The target is UPF0305 protein A9507_03730 from Methanobacterium: MKTSQLLIKLKACMEKYKPKMQDSGKKDSLNQTMSRYNLENFNKILNSSLNGLDEEVDEEKLKDLQNRIDYYFSLYAPDDEDFKEFIKAISIYLTFIAKKPLHPPGIVFSNGERVYEKEGVYYCTGKPIFMKDKLSLCKYCICKGID

The starting binder is a nanobody, numbered sequentially along its chain: QVQLQESGGGLVQAGGSLRLSCAASGRLSFMSPMGWYRQAPGKEREFVATITFSGRTKYADSVKGRFTISRDNAKNTVYLQMNSLKPEDTAVYYCAARDINAADLFVSAPPPYLYWGQGTQVTVSS

A model of the two together, with the target as the first chain:
């Protein structure tokens, strides 16, 4: 399928969350950087134009990404269908459409590893370690690993 | 740290009503499912009700038709409306939330964290 068709599917999937996400109130100024990034991308899914989205999607990679997320939730949170759908859509958008990292540039993980951008390329100092976890999504992230 | 603060417990006569509230603060994802559990003296903690972000609900059979769970996603607050209360509903009621940190899911995929409130006492007299 084309990336435009994929974006149409993501828009349809995320529409049911639109009223609830836009009405968050924002009483806590200490929102996590990751939650802010995910909300920004949720809004981009809903609002982005289909223009210029004519790449062919790697459908085996797309299916593999979705299956990995499904497996995590089947193990640990089978009742959390909403967050599963949300995380799938965000991950798919970032990986196949936006070509952006799964974590925002500038984030520092608890172990001190970080994501940064240099000359249009995204790097993650933690990727070599994080990829050892078979349930992680680092395999699909566009960041280059740095030792 | 995530903190869950329950309120609305108290003493009520059988057939009466109470409304419990639980406000979440800290780094809990606003997408996180929230719910209520209860523990009567000498019994194990038991499930009462849960609600997802989109409003999908589940209830224990013992409370169906009498209790209603709802949430305000903007305030990260969940409510339990308890009607037609019975003496067997007497318990400490605990708010619970499950949180999956998306940052960890993308890199290590650890099990989700569970948060519990301190509990609020509900006593239903005959």
């Amino acid at each position: 399928m084309k990336t435009s068709q994929l974006l149409i599917k993501l828009k349809a999937c995320m529409e049911k969350y639109k009223p609830k996400m836009q009405d968050s109130g924002k009483k806590d100024s200490l929102n996590q950087t990751m939650s802010r990034y995910n909300l920004e991308n949720f809004n981009k899914i809903l609002n982005s134009s289909l223009n210029g989205l004519d790449e062919e999607v790697d459908e085996e990679k797309l299916k593999d990404l979705q299956n990995r997320i499904d497996y995590y939730f089947s193990l640990y949170a089978p009742d959390d269908e909403d967050f599963k759908e949300f995380i799938k859509a965000i991950s798919i958008y970032l990986t196949f459409i936006a070509k952006k990292p799964l974590h925002p540039p500038g984030i520092v993980f608890s172990n001190g590893e970080r994501v940064y951008e240099k000359e249009g390329v995204y790097y993650c100092t933690g990727k070599p370690i994080f990829m050892k976890d078979k349930l992680s999504l680092c395999k699909y992230c566009i960041c280059k690993g740095i030792d | 740290q995530v903190q869950l603060q329950e309120s609305g417990g108290g003493l009520v006569q059988a057939g009466g009503s109470l409304r419990l509230s639980c406000a979440a603060s800290g780094r809990l994802s606003f997408m996180s499912p929230m719910g209520w559990y209860r523990q009567a003296p000498g019994k194990e903690r038991e499930f009462v009700a849960t609600i997802t972000f989109s409003g999908r609900t589940k209830y224990a059979d013992s409370v169906k038709g009498r209790f209603t769970i709802s949430r305000d996603n903007a305030k990260n607050t969940v409510y339990l409306q308890m009607n037609s209360l019975k003496p067997e509903d007497t318990a400490v009621y605990y708010c619970a939330a499950r949180d999956i940190n998306a940052a960890d899911l993308f890199v290590s995929a650890p099990p989700p964290y569970l948060y519990w409130g301190q509990g609020t006492q509900v006593t239903v007299s005959s």

Every structure and every effect on binding described here comes from computation rather than experiment.

What does F30R do in the binder's CDR1? Predicted affinity decreases sharply. The original phenylalanine rests against target M21, whereas the arginine mutant cannot be placed reliably on the target. A charged group is probably a poor partner for that greasy methionine. The starting design remains the reference, the best so far and the basis for the next mutant.

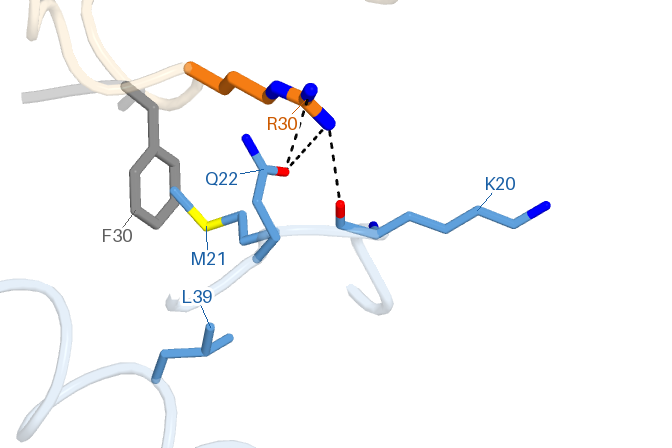
F30R near target K20, M21, Q22 and L39, with the old side chain in gray, the new one in orange and target residues in blue. The close-ups each come from a single predicted structure, whose polar contacts are dashed; only those that persist from model to model count as bonds in the text.

How does A103S/L105V/V107L fare in CDR3? The modelled interface improves, and this mutant becomes the reference. Binder S103 stays against target M34 and hydrogen-bonds to target H103 through its side chain, where alanine used its backbone. The smaller V105 keeps target Y72 and I87 and adds I69 and F73. Binder L107 trades target C138 for H103 while holding F109 and F130. A closer fit to this largely hydrophobic surface is plausible, though no single mutation can take the credit.

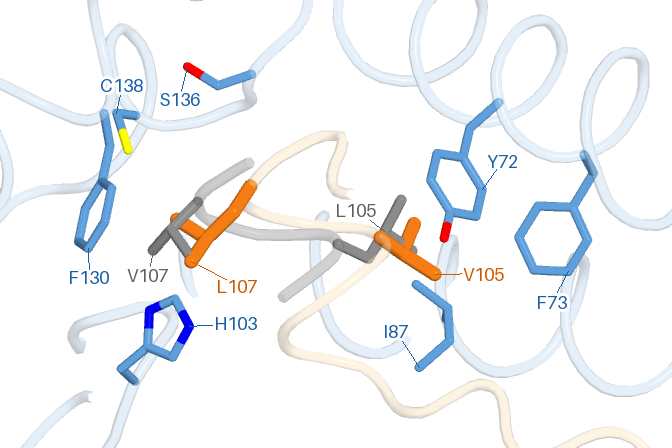
L105V and V107L among target Y72, F73, I87, H103, F130 and C138.

What about A109L, further along CDR3? Predicted binding is essentially unchanged, so the reference stays. Alanine and leucine both hydrogen-bond to target Y72 through the backbone, which may be why the side chain matters little here.

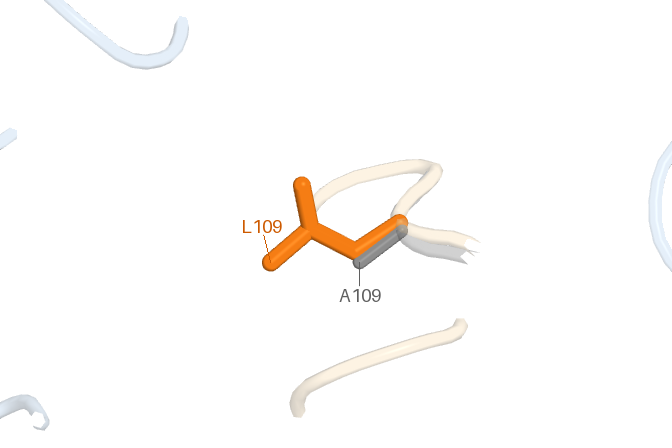
A109L, with no target residue close enough to be drawn.

What happens with I100T/V105L/F106L in CDR3? This mutant is expected to be a much weaker binder and is dropped. In the reference, I100 touches target F83, and V105 sits among target I69, Y72, F73 and I87. Binder F106 lies against target M34, L102, H103 and L137, with a backbone hydrogen bond to L137. The mutant has no dependable bound structure, so contacts cannot tell us which change is responsible.

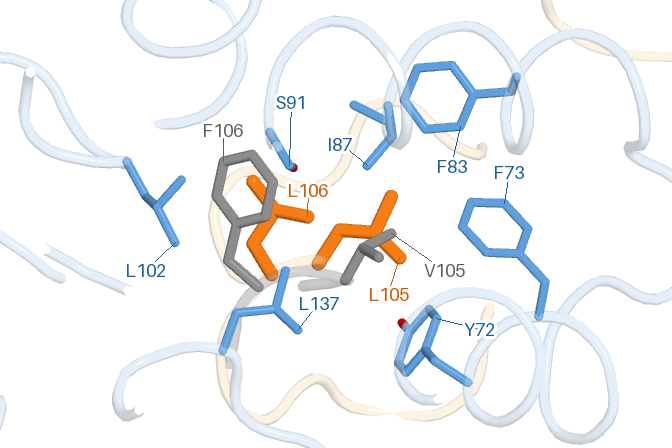
F106L and V105L with target Y72, F73, I87, L102 and L137.

Does I100L/D104Y make a difference? Predicted affinity holds about level, and the reference is kept. Binder L100 reaches target Y72 and F73 as well as F83, while Y104 only grazes target Y72, as the aspartate did. Extra hydrophobic contact does not automatically bring a gain.

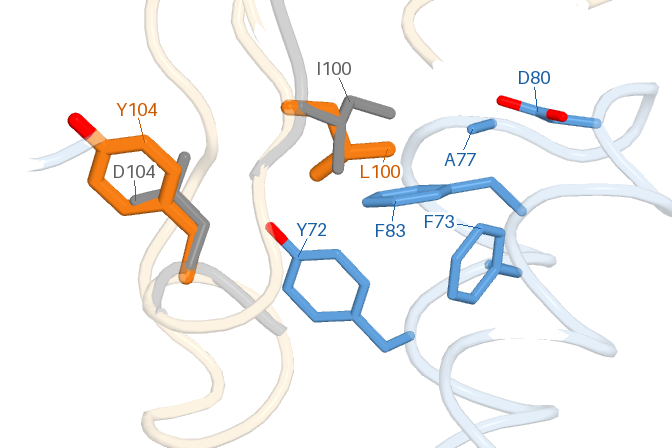
I100L and D104Y beside target Y72, F73, A77, D80 and F83.

What comes of F30Y/F106R, spanning CDR1 and CDR3? It is predicted to bind worse and is set aside. Binder Y30 keeps target M21 and S35 but loses F86. R106 gives up contact with target H103 and forms hydrogen bonds to target N38, S91 and the L102 backbone, while binder R56 gains a salt bridge to target D82. The new bonds may not repay the cost of putting a charge among hydrophobic residues, although F30Y could also contribute.

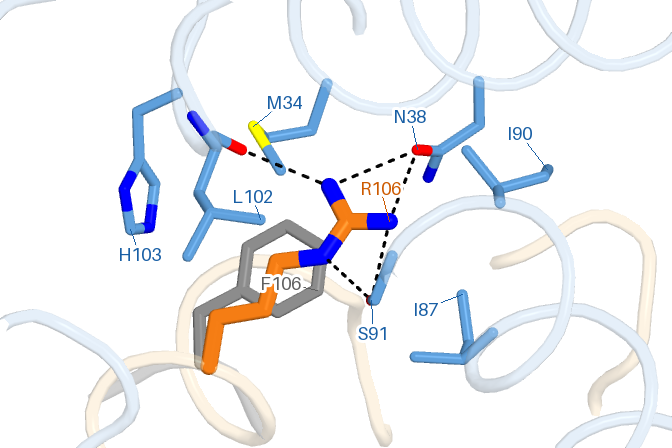
F106R among target M34, N38, S91, L102 and H103.

How does CDR3 respond to S108G/P110G? Predicted binding is stronger, and both glycines join the reference. Binder S108 leaned on target L135 and P110 on target Y76, but the glycines hardly meet the surface. Elsewhere, binder R98 forms a salt bridge to target D79 as binder K58 loses one. Binder I100 and P112 pick up target F73 and Y76 respectively, and V105 lets go of target I69. Glycine's backbone freedom may allow the rest of the loop to settle better.

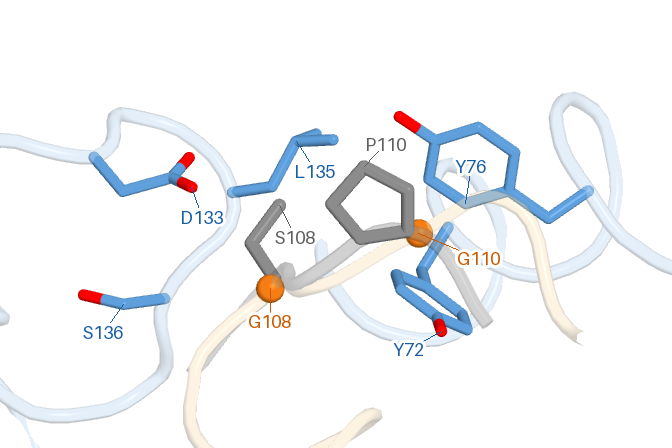
S108G and P110G near target Y72, Y76, D133, L135 and S136.

What is the effect of G108I alone? The modelled interface deteriorates badly, so glycine stays. Isoleucine presses against target Y72 and L135, which glycine only brushed, but the backbone hydrogen bond from binder A109 to target Y72 disappears. A bulky, branched side chain here probably pushes its neighbor out of position.

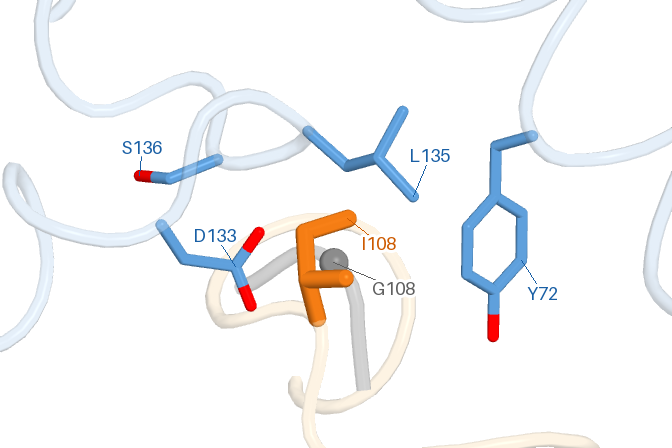
G108I beside target Y72, D133, L135 and S136.

And the combination T52H/G108I/P112F? Predicted binding is far weaker, and the reference stands. Binder T52 in CDR2 normally hydrogen-bonds to target D82, and P112 lies on target Y76. The mutant finds no convincing placement. G108I is damaging by itself, so the other mutations cannot be judged separately.

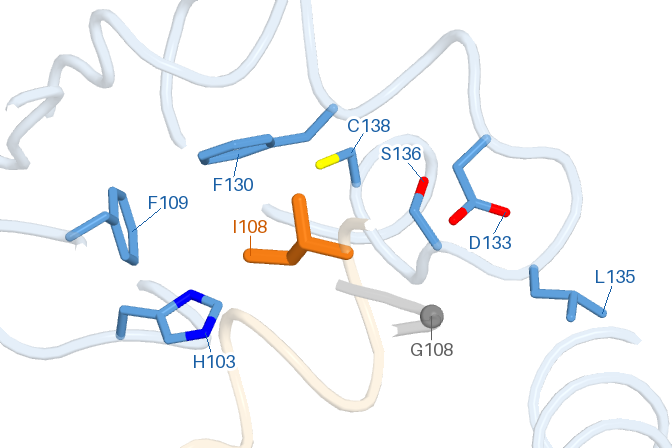
G108I with target F130, D133, L135, S136 and C138.

Where does M31I/P33N/V105W lead? Predicted affinity decreases steeply, and nothing is carried forward. In the reference's CDR1, M31 nestles among target Y17, D82, F83 and F86, and P33 meets target D80. Binder V105 fits against target Y72, F73 and I87. Tryptophan may be too large for that space, but the mutant's structure is too uncertain to separate this from the CDR1 changes.

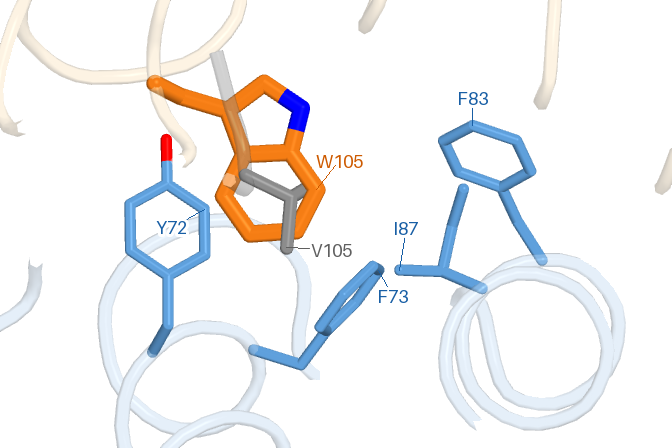
V105W among target Y72, F73, F83 and I87.

What does I100V/A109P do to CDR3? The mutant is expected to be a weaker binder and is not kept. The shorter V100 retains target F73 and F83 but loses Y72. Binder P109 also loses the backbone hydrogen bond that alanine made to target Y72. Proline restricts the backbone and has no amide hydrogen, which could explain the missing bond, though either mutation may account for the decline.

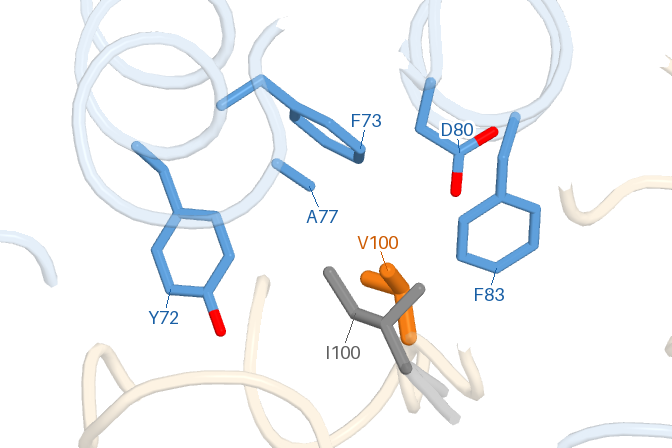
I100V near target Y72, F73, A77, D80 and F83.

How about I100T/F106L/A109L? Predicted affinity increases, making this the new reference. Binder T100 loses target Y72 but keeps F73 and F83 and adds a hydrogen bond to D80. Threonine's methyl and hydroxyl groups seem suited to this border between aromatic and acidic residues. Binder L106 sheds some hydrophobic contact, retaining target L102, H103 and the backbone bond to L137, while L109 preserves the backbone bond to target Y72.

I100T and F106L also appeared alongside V105L, in a mutant predicted to bind far worse. Here the binder has V105, L109 and the two glycines, so their effect appears to depend on the surrounding loop.

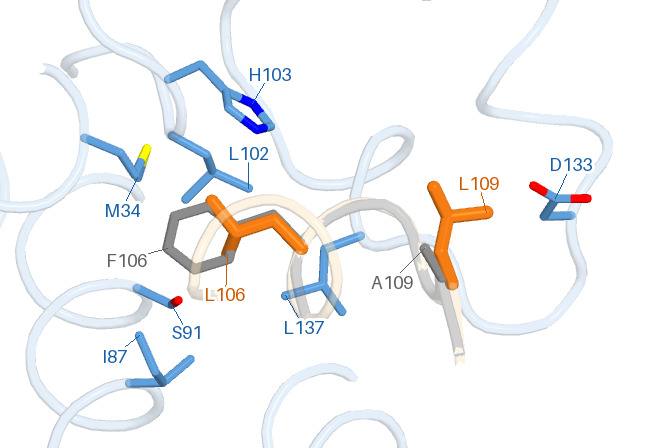
F106L and A109L with target M34, I87, L102, H103, D133 and L137.

What follows from F30I/M31F/S103V? The modelled interface is about as good as before, leaving the reference in place. Binder I30 keeps only target M21 from phenylalanine's broad patch, and F31 touches the same residues as methionine. V103 adds target L30 and F109 and bonds to target H103 through its backbone. Gains and losses may cancel.

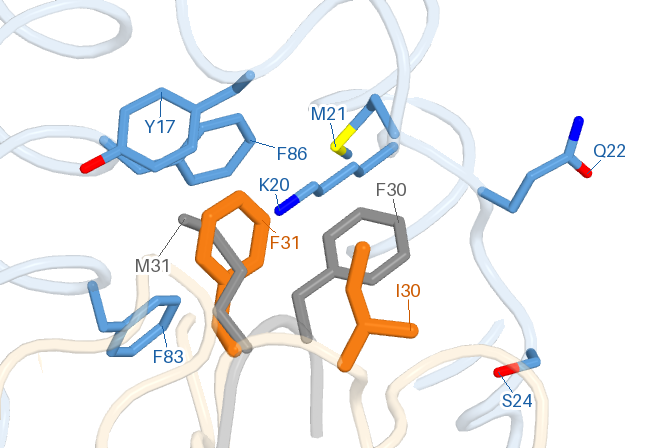
M31F and F30I near target Y17, K20, M21, F83 and F86.

What does the pair T52H/G108I do? It is predicted to bind much worse and is discarded. In the reference, T52 hydrogen-bonds to target D82 and G108 skims the surface, while the mutant yields no trustworthy complex. G108I alone still allowed one in an earlier reference, hinting that histidine adds trouble, but the backgrounds differ.

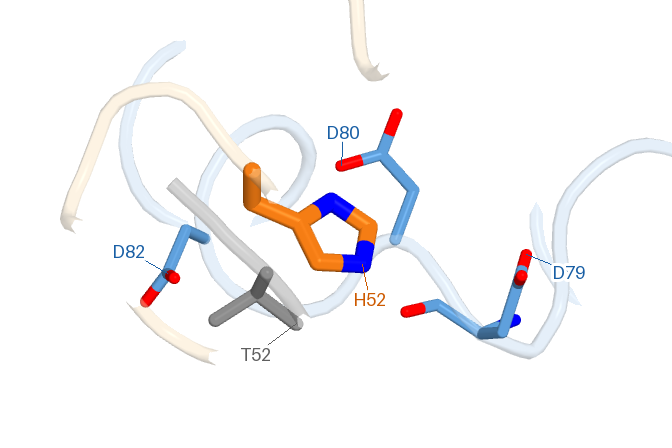
T52H beside target D79, D80 and D82.

How does F30W/R56F fare across CDR1 and CDR2? Predicted affinity scarcely moves, and the reference is unchanged. Binder W30 touches target K20 and M21, a narrower patch than phenylalanine covered. F56 rests on target E81, giving up arginine's salt bridges to target E81, D82 and E85. It also removes a positive charge near target K16, which may offset that loss.

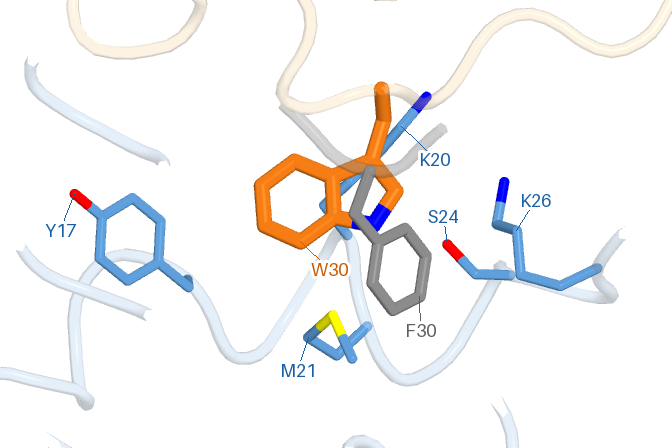
F30W near target Y17, K20 and M21, with the old binder overlaid on the new pose.

What happens with F53E/R98K/T100I? The modelled interface deteriorates, so these mutations are left behind. Binder F53 in CDR2 lay against target K20 and made a backbone hydrogen bond to target D82, but glutamate hardly reaches either. K98 keeps the salt bridge to target D79 while losing A77, and I100 cannot make threonine's hydrogen bond to target D80. Adding a negative charge and removing a hydroxyl beside this acidic stretch are both plausible causes.

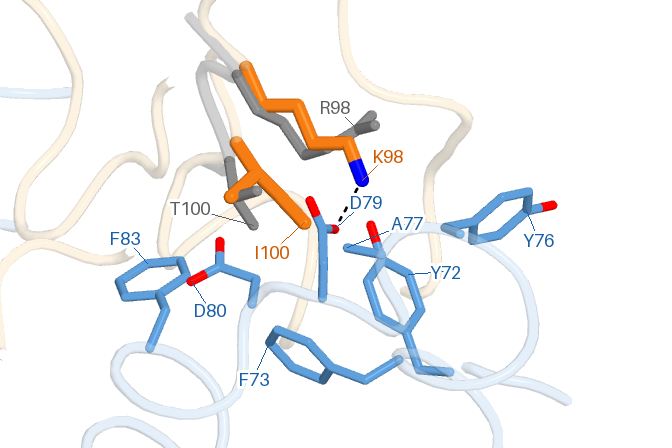
T100I and R98K with target Y72, F73, A77, D79, D80 and F83.

What about S29N in CDR1? The mutant is expected to be a stronger binder and becomes the reference. Serine had no consistent contact, whereas asparagine reaches target F83. Binder F53 also gains contact with target D82, although F30 loses target S35 and F86. The slightly longer side chain probably helps by reaching an aromatic ring that binder M31 and T100 already touch.

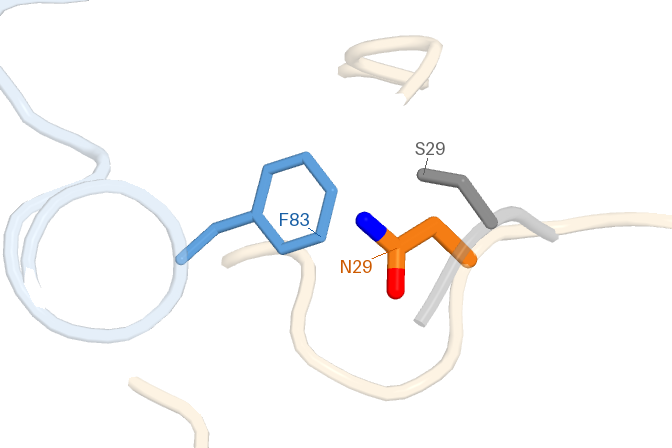
S29N beside target F83.

What does P33R/S54R do in CDR1 and CDR2? Predicted binding is much weaker, and the reference holds. Binder P33 sat against target D79 and D80, while R33 touches only D79 and bonds to its backbone. R54 replaces serine's backbone and side-chain hydrogen bonds to target D82 with a salt bridge. Meanwhile, binder M31 loses target M21, and F53 loses target Y17 and K20. The charges are complementary, but the long side chains appear to disturb the fit nearby.

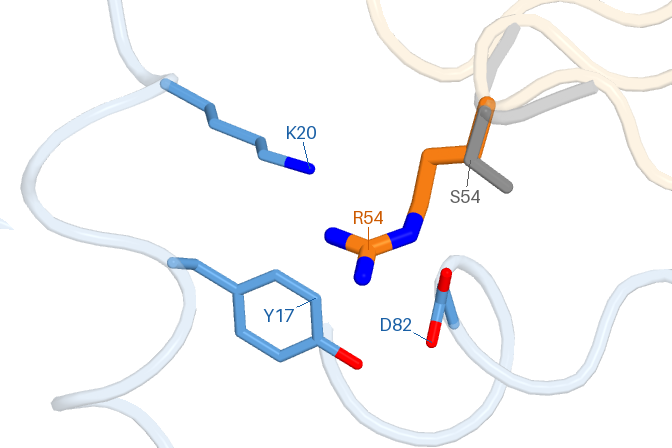
S54R near target Y17, K20 and D82, with the old binder overlaid on the new pose.

The best design overall carries S29N/I100T/A103S/L105V/F106L/V107L/S108G/A109L/P110G. It has a confidently modelled interface and is predicted to bind far better than the starting nanobody.

Its sequence is: QVQLQESGGGLVQAGGSLRLSCAASGRLNFMSPMGWYRQAPGKEREFVATITFSGRTKYADSVKGRFTISRDNAKNTVYLQMNSLKPEDTAVYYCAARDTNASDVLLGLGPPYLYWGQGTQVTVSS

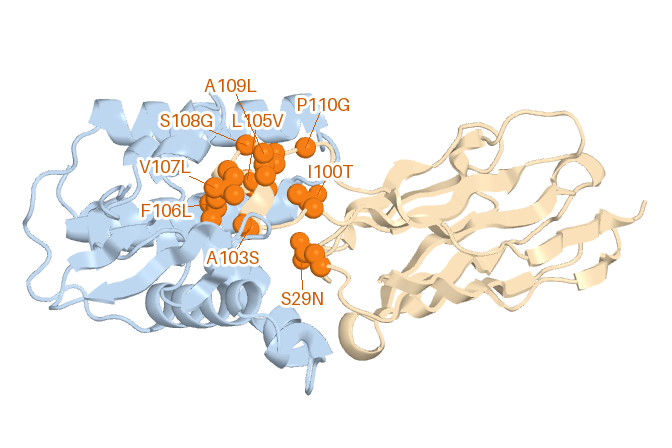
The final complex, with the target in pale blue, the binder in pale orange and side chains that differ from the start as orange spheres.

So what does this target want from a binder? In CDR1, the predictions favor hydrophobic residues at 30 and 31, facing the patch formed by target Y17, M21, F83 and F86, with some latitude in shape. They also favor asparagine at 29. The target's acidic stretch from D79 to D82 is best met by compact residues: proline at binder position 33, and hydroxyl side chains at 52, 54 and 100. Binder R56 and R98 supply salt bridges, though R56 appears replaceable.

In CDR3, the favored combination has a small residue at 103 bonding to target H103, and moderate aliphatic side chains at 105, 106 and 107 against target Y72, F73, L102, F109 and F130. Glycines at binder positions 108 and 110 accompany prolines at 111 and 112, which rest on target Y76. Backbone hydrogen bonds link binder 106 to target L137 and binder 109 to target Y72.

The predictions argue most directly against arginine at binder position 30 and isoleucine at 108. Tryptophan at 105, arginine at 106, proline at 109, glutamate at 53 and arginines at 33 and 54 also look unfavorable, though each appears only in combination. Throughout, the predictions favor preserving the fit of the loops over adding a hydrogen bond or salt bridge at its expense.